# An antibody against an acidic patch on a glutaredoxin domain

How does an antibody hold a surface where exposed carboxylates sit among small, greasy side chains? Covering a charge costs it its water, so the binder has to offer something in return while still fitting the nonpolar parts. Our target, a glutaredoxin domain-containing protein from unclassified Chloroflexota, poses this problem across a loop and its neighbouring strand and helix.

Target sequence: MTLVLYHRIADAECAAVRRIIVERGLKPRIDFQNVLTDAAEAFAAHGGERVPALWDGESLHQGRAAVLDALDGIR

Starting antibody Fv: VH: QVQLKQSDAELVKPGASVKISCKASGYTSKKIYIHWVKQKPEQGLDWIGYILISIGEAKYNEKFKDKVTLTADKSSSTASMHLNSLTSEDSAVYFCKRAILSDVYWGQGTTLTVSS VL: DILMTQSHKFMSTSVGDRVSITCKASQDIGRKVAWYQQKPGRSPKVLIYSASNRATGVPDRFTGSGSGTDFTLTISNVQSEDLTDYFCQQHYDVPPTFGVGTKLELK

In silico complex, binder last:
Amino acid sequence: MTLVLYHRIADAECAAVRRIIVERGLKPRIDFQNVLTDAAEAFAAHGGERVPALWDGESLHQGRAAVLDALDGIR
Amino acid sequence: QVQLKQSDAELVKPGASVKISCKASGYTSKKIYIHWVKQKPEQGLDWIGYILISIGEAKYNEKFKDKVTLTADKSSSTASMHLNSLTSEDSAVYFCKRAILSDVYWGQGTTLTVSS
Amino acid sequence: DILMTQSHKFMSTSVGDRVSITCKASQDIGRKVAWYQQKPGRSPKVLIYSASNRATGVPDRFTGSGSGTDFTLTISNVQSEDLTDYFCQQHYDVPPTFGVGTKLELK
Repeated sequence: MTLVLYHRIADAECAAVRRIIVERGLKPRIDFQNVLTDAAEAFAAHGGERVPALWDGESLHQGRAAVLDALDGIR
Repeated sequence: QVQLKQSDAELVKPGASVKISCKASGYTSKKIYIHWVKQKPEQGLDWIGYILISIGEAKYNEKFKDKVTLTADKSSSTASMHLNSLTSEDSAVYFCKRAILSDVYWGQGTTLTVSS
Repeated sequence: DILMTQSHKFMSTSVGDRVSITCKASQDIGRKVAWYQQKPGRSPKVLIYSASNRATGVPDRFTGSGSGTDFTLTISNVQSEDLTDYFCQQHYDVPPTFGVGTKLELK
């Protein structure tokens, strides 16, 4: 099961979350999808309204704080 | 089934304007994003921009922002691309494109020929 | 903009062969490359997304590989219908950008 991070490259909150993902060695487990390219419709289908957002296969965690909380549940 | 149907080929004179349309059908979604791509003969492809049909919000490649205007009609699920001040450089096949989950759907293409 | 370079405009092969088409990105794009097939007069068809994932209905003989800057589309057991154009596209950042394509021809 692949985790998806919906993000924009030039967004400061997304950049902060991406740095934490890399620092925690989670990059291989997360599929980064830029909502400005082909991911916008999939993001909207999951109820996406703001980035960064993490899709865990069941729920969409939106916003930096919610994403970081969800990442804390991953080892 | 997901379909994108584009308007017919256009033959126009330099300096004119043209409208190319793309009607989306099949997959029901609250938010339909239609992307536009230009393909010159024997050349690569250029991304023009996208439009969100439900509210008419568009994003443009800076390369095309003065040439292209994107519009949408929510009631008919139709996106339209308006090209102004046509020159021979605008002669190309124009595609609309829609990405749904892991699949990508393309319209059949609309050939624009700008000829003096 | 991220430049996608396909170093070979033309490649010759025979039915039954294995051929590899390459694409190089001007920066690290992770795995965010798609591969398209396009037949003359037709719209593009996605074969591979995210470097290695086959799109729905794409035969097993098409495989994608690579990450970072160097990407490969491999066609094993080439069929006559495979002798057409292939191009890569990055979907890492806006604007999405495309390689100019590689035409696969009969040797």

Numbering is sequential along each chain. Every effect we discuss rests on a computed score for a predicted interface, and neither structures nor outcomes are measured. Each variant is built on, and compared with, the best so far, which we call the working design.

## 1. Heavy-chain R98Y

R98Y, in CDR-H3, ranks far worse. The arginine lies against target E41 and forms a salt bridge with it. With tyrosine, the model finds no reliable placement for the antibody, so we cannot read new contacts. The lost charge pair is the likely cause, and R98 stays.

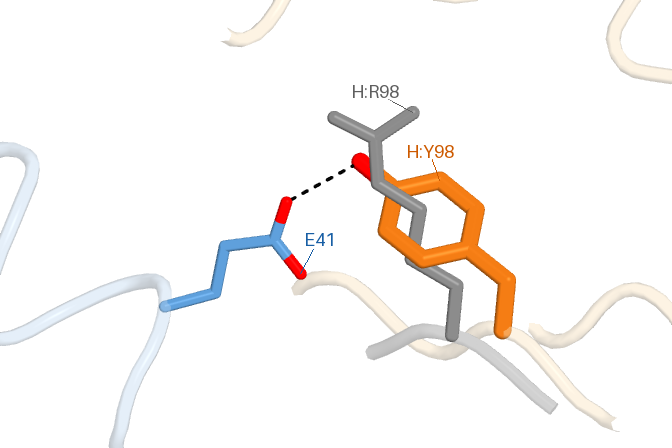
Heavy-chain R98Y beside target E41, with the old side chain gray, the new one orange and target residues blue. In every panel, a dashed line is a polar contact in that particular model; only those that persist from model to model count as bonds in the text.

## 2. Heavy-chain L101P

L101P, also in CDR-H3, is expected to enhance affinity. Leucine only grazes target A42, whereas proline rests against it, although light-chain K32 loses its packing with target F32. The compact ring may suit the small alanine and steady the loop. This becomes the working design.

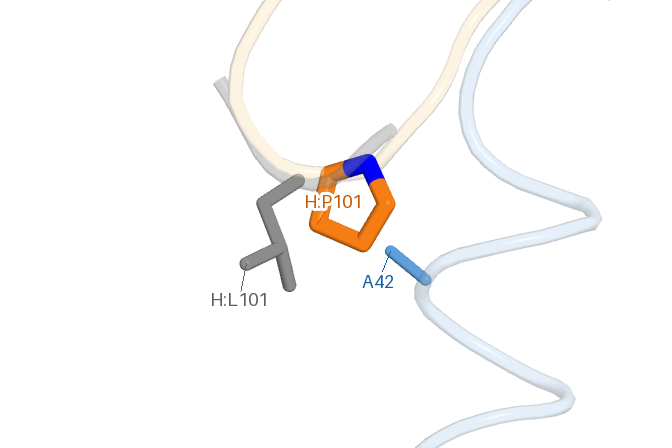
Heavy-chain L101P with target A42.

## 3. Light-chain G30D

G30D, in CDR-L1, is superior by the score. Glycine has no lasting contact with the target, and aspartate just brushes target K27. Opposite charges may attract here, but no salt bridge appears, so that explanation is tentative. We carry D30 forward alongside heavy-chain P101.

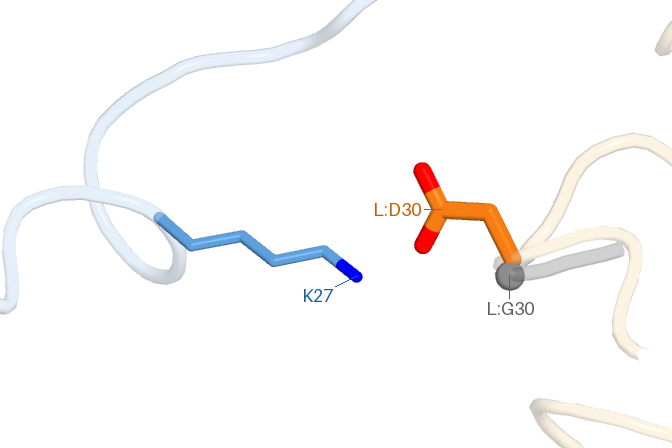
Light-chain G30D with target K27.

## 4. Light-chain D93E

D93E, in CDR-L3, is expected to reduce affinity. Aspartate sits against target I9 and hydrogen-bonds to target N34. Glutamate keeps the charge and the I9 contact but loses the bond, probably because its extra methylene misplaces the carboxylate. We keep D93.

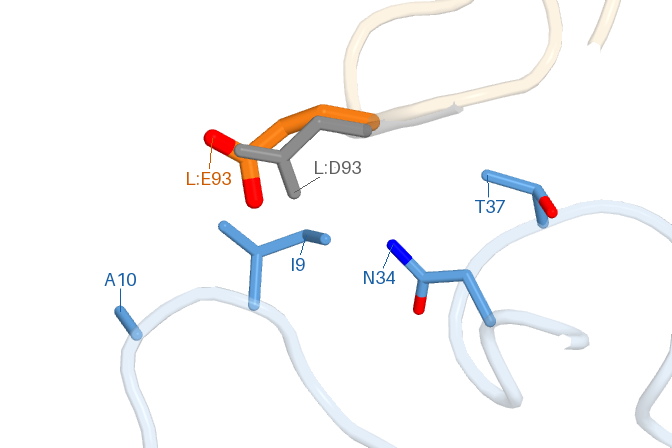
Light-chain D93E among target I9, A10, N34 and T37.

## 5. Heavy-chain P101L

Restoring leucine to CDR-H3 with P101L ranks worse. This time both residues nestle against target A42, so contact alone does not explain the difference. That points toward proline's restraint on the backbone as its advantage, and P101 remains.

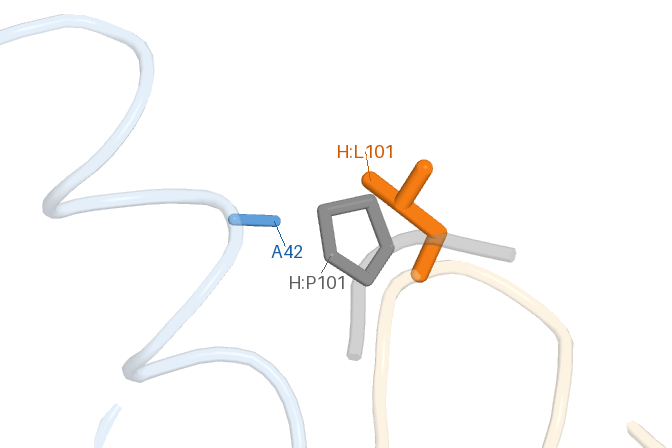
Heavy-chain P101L next to target A42.

## 6. Light-chain H91L

With H91L, in CDR-L3, predicted affinity rises. Histidine makes a backbone hydrogen bond to target T37 and leans on target D38. Leucine preserves both and adds packing against T37, plausibly because its branched shape suits the threonine's methyl group.

Elsewhere, heavy-chain H35 gains packing with T37, and light-chain K32 recovers its packing with target F32. L91 joins the working design.

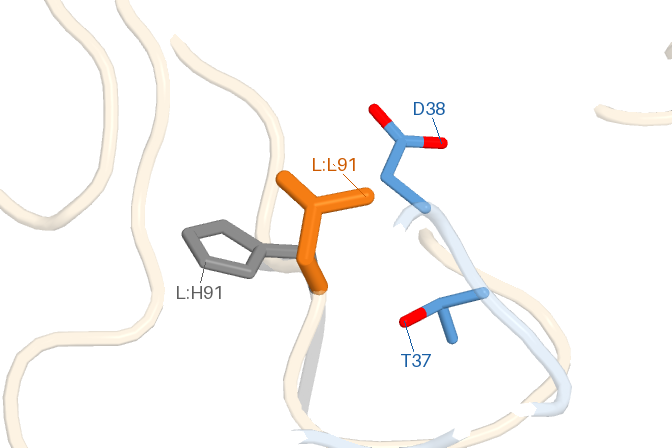
Light-chain H91L with target T37 and D38.

## 7. Heavy-chain K31M

K31M, in CDR-H1, is inferior by the score. Lysine and methionine both lie against target A44, so the contacts offer no explanation. Perhaps the positive charge helps near an acidic surface, even without a direct partner. K31 is retained.

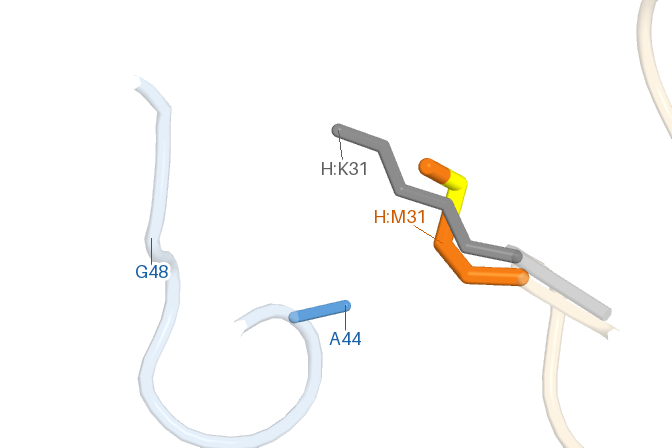
Heavy-chain K31M near target A44 and G48.

## 8. Heavy-chain I100N

The CDR-H3 mutation I100N ranks worse. Isoleucine skims target E41, while asparagine skims target D38, and heavy-chain H35 stops packing against target T37. With so little direct contact, isoleucine may matter mostly for the loop's shape. We leave it in place.

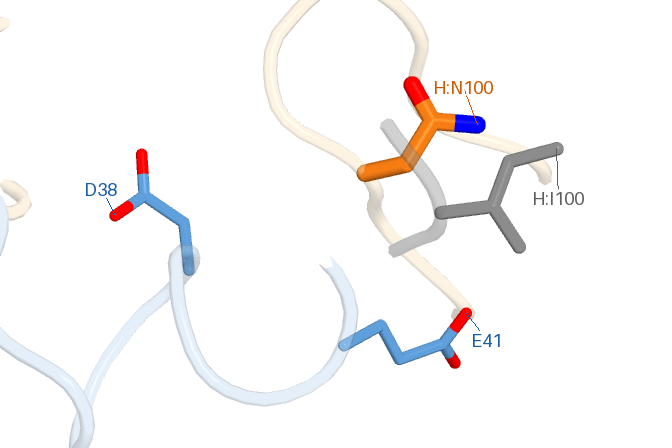
Heavy-chain I100N with target D38 and E41.

## 9. Light-chain D93G

For D93G, in CDR-L3, we expect reduced affinity. Glycine gives up the packing with target I9 and the hydrogen bond to target N34, leaving only faint contact with N34 and T37. Heavy-chain H35 also loses both its interactions with T37.

Glutamate and glycine share the loss of the N34 bond, which suggests that aspartate's exact reach matters. D93 stays.

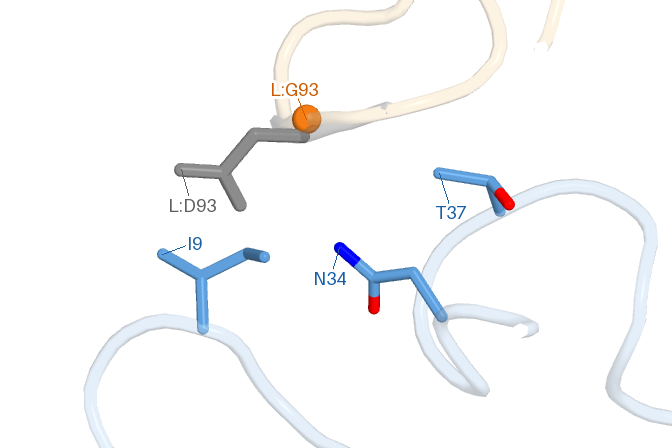
Light-chain D93G among target I9, N34 and T37.

## 10. Heavy-chain H35N

H35N, in CDR-H1, ranks about the same. Histidine packs against target T37 and hydrogen-bonds to its backbone, whereas the smaller asparagine makes no persistent contact. Evidently a visible hydrogen bond can be worth little, perhaps because it only replaces one with water. The working design keeps H35.

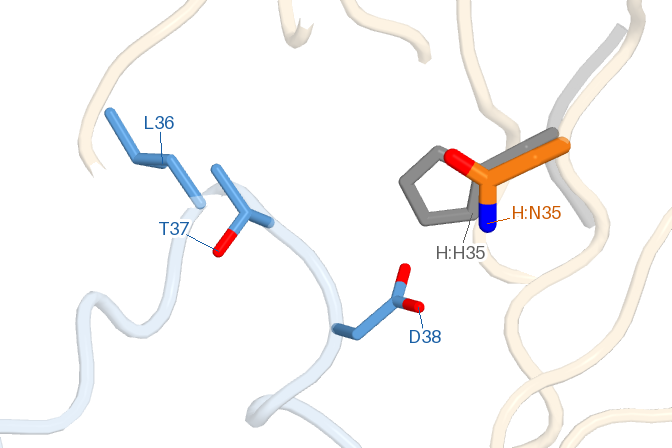
Heavy-chain H35N near target L36, T37 and D38.

## 11. Heavy-chain R98Y

On the current working design, R98Y in CDR-H3 is far inferior by the score. Now we can see the tyrosine: it lies against target E41 and hydrogen-bonds to it, as does heavy-chain S29. But the salt bridge is gone, along with the packing of heavy-chain H35 with T37, heavy-chain P101 with A42 and light-chain K32 with F32.

Neutral hydrogen bonds seem a poor substitute for the charge pair, so we keep R98.

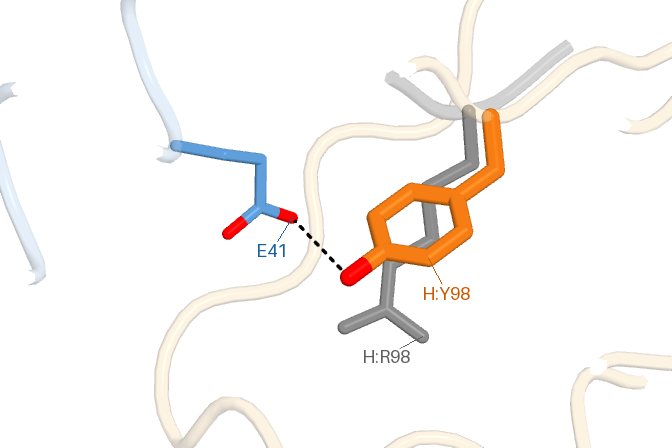
Heavy-chain R98Y with target E41.

## 12. Light-chain L91Y

L91Y, in CDR-L3, lowers the expected affinity. Tyrosine retains the backbone bond to target T37 and the contact with D38, but loses the packing against T37, while light-chain K32 loses its packing with F32. This resembles the histidine pattern, suggesting that flat rings fit here less well than a branched aliphatic chain. L91 stays.

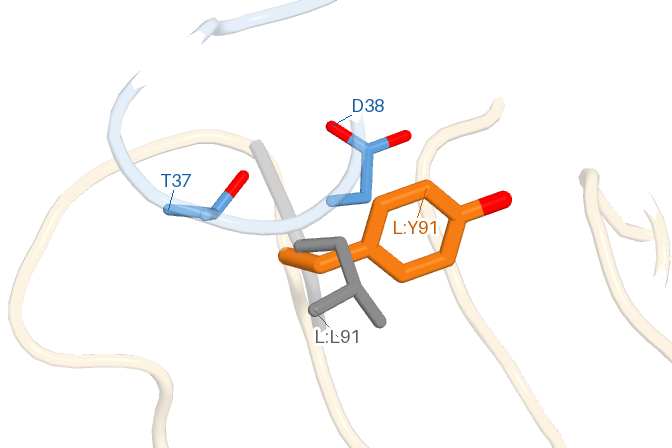
Light-chain L91Y beside target T37 and D38.

## 13. Heavy-chain K97H

K97H, at the base of CDR-H3, ranks worse. Lysine forms a salt bridge with target D38. Histidine, shorter and mostly neutral, makes no stable contact, and heavy-chain H35 loses its packing with T37. D38 appears to need a positive charge that can reach it, and K97 remains.

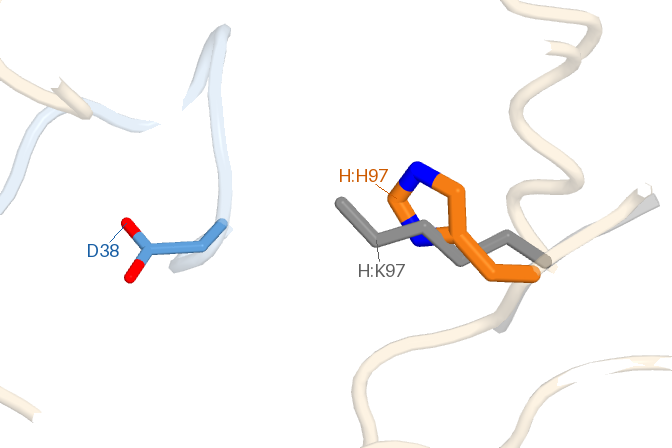
Heavy-chain K97H with target D38.

## 14. Heavy-chain L52D

L52D, in CDR-H2, leaves predicted affinity essentially unchanged. Neither residue engages the target, which probably explains why such a different chemistry is tolerated. Heavy-chain K59 loses its contact with target L36 at no evident net cost. We continue with L52.

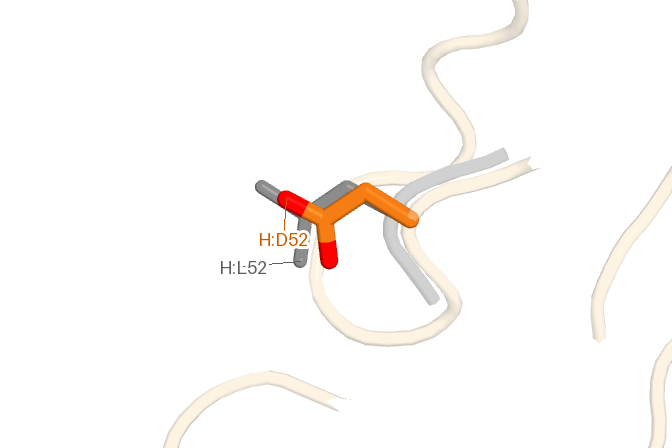
Heavy-chain L52D, with no target residue close enough to draw.

## 15. Heavy-chain R98V

R98V, in CDR-H3, is expected to reduce affinity sharply. Valine has neither the length nor the charge with which arginine engages target E41. The modelled complex is too uncertain to show what valine touches, and we keep the arginine.

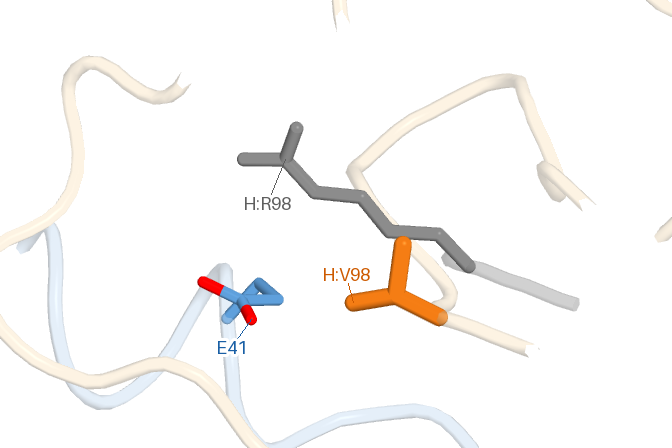
Heavy-chain R98V near target E41.

## 16. Heavy-chain R98L

R98L, at the same CDR-H3 position, ranks far worse. Leucine still lies against target E41 but cannot form the salt bridge. Heavy-chain H35 also loses its hold on T37, and heavy-chain K59 its contact with L36. Covering the glutamate without balancing its charge seems costly, so R98 stays.

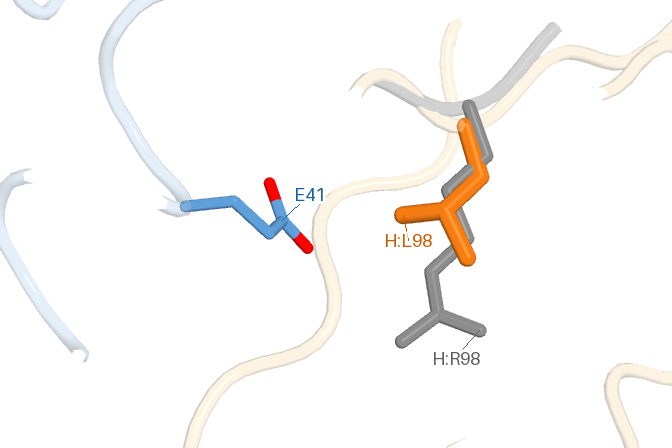
Heavy-chain R98L against target E41.

## The resulting design

The best design combines heavy-chain L101P with light-chain G30D + H91L. It ranks far better than the starting antibody, and its interface is predicted with confidence.

Final sequences: VH: QVQLKQSDAELVKPGASVKISCKASGYTSKKIYIHWVKQKPEQGLDWIGYILISIGEAKYNEKFKDKVTLTADKSSSTASMHLNSLTSEDSAVYFCKRAIPSDVYWGQGTTLTVSS VL: DILMTQSHKFMSTSVGDRVSITCKASQDIDRKVAWYQQKPGRSPKVLIYSASNRATGVPDRFTGSGSGTDFTLTISNVQSEDLTDYFCQQLYDVPPTFGVGTKLELK

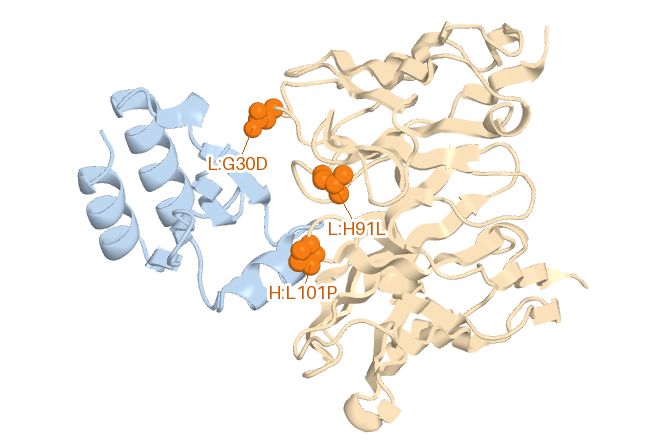
The whole final complex, with the target pale blue, the binder pale orange and side chains that differ from the start as orange spheres.

## What this target wants

Above all, the predictions favor long, positive side chains facing the target's acids: heavy-chain R98 for E41 and heavy-chain K97 for D38. Every replacement tried for R98, aromatic or aliphatic, carries a large penalty.

Around those charges, they favor a precise fit: branched light-chain L91 against T37, rigid heavy-chain P101 against A42, and short light-chain D93 bonding to N34. They also prefer aspartate at light-chain 30, lysine at heavy-chain 31 and isoleucine at heavy-chain 100, for less certain reasons.

Other modelled contacts go untested by mutation. Heavy-chain Y33 meets A40 and E41, and heavy-chain Y50 and light-chain V94 flank L36. Light-chain Y92 engages I9 and N34, and light-chain K32 pairs with D31. Heavy-chain 35 and 52 each tolerate the one substitution tried.

The predictions argue against putting a ring at light-chain 91, lengthening or removing the side chain at light-chain 93, and especially leaving target E41 or D38 without a positive partner.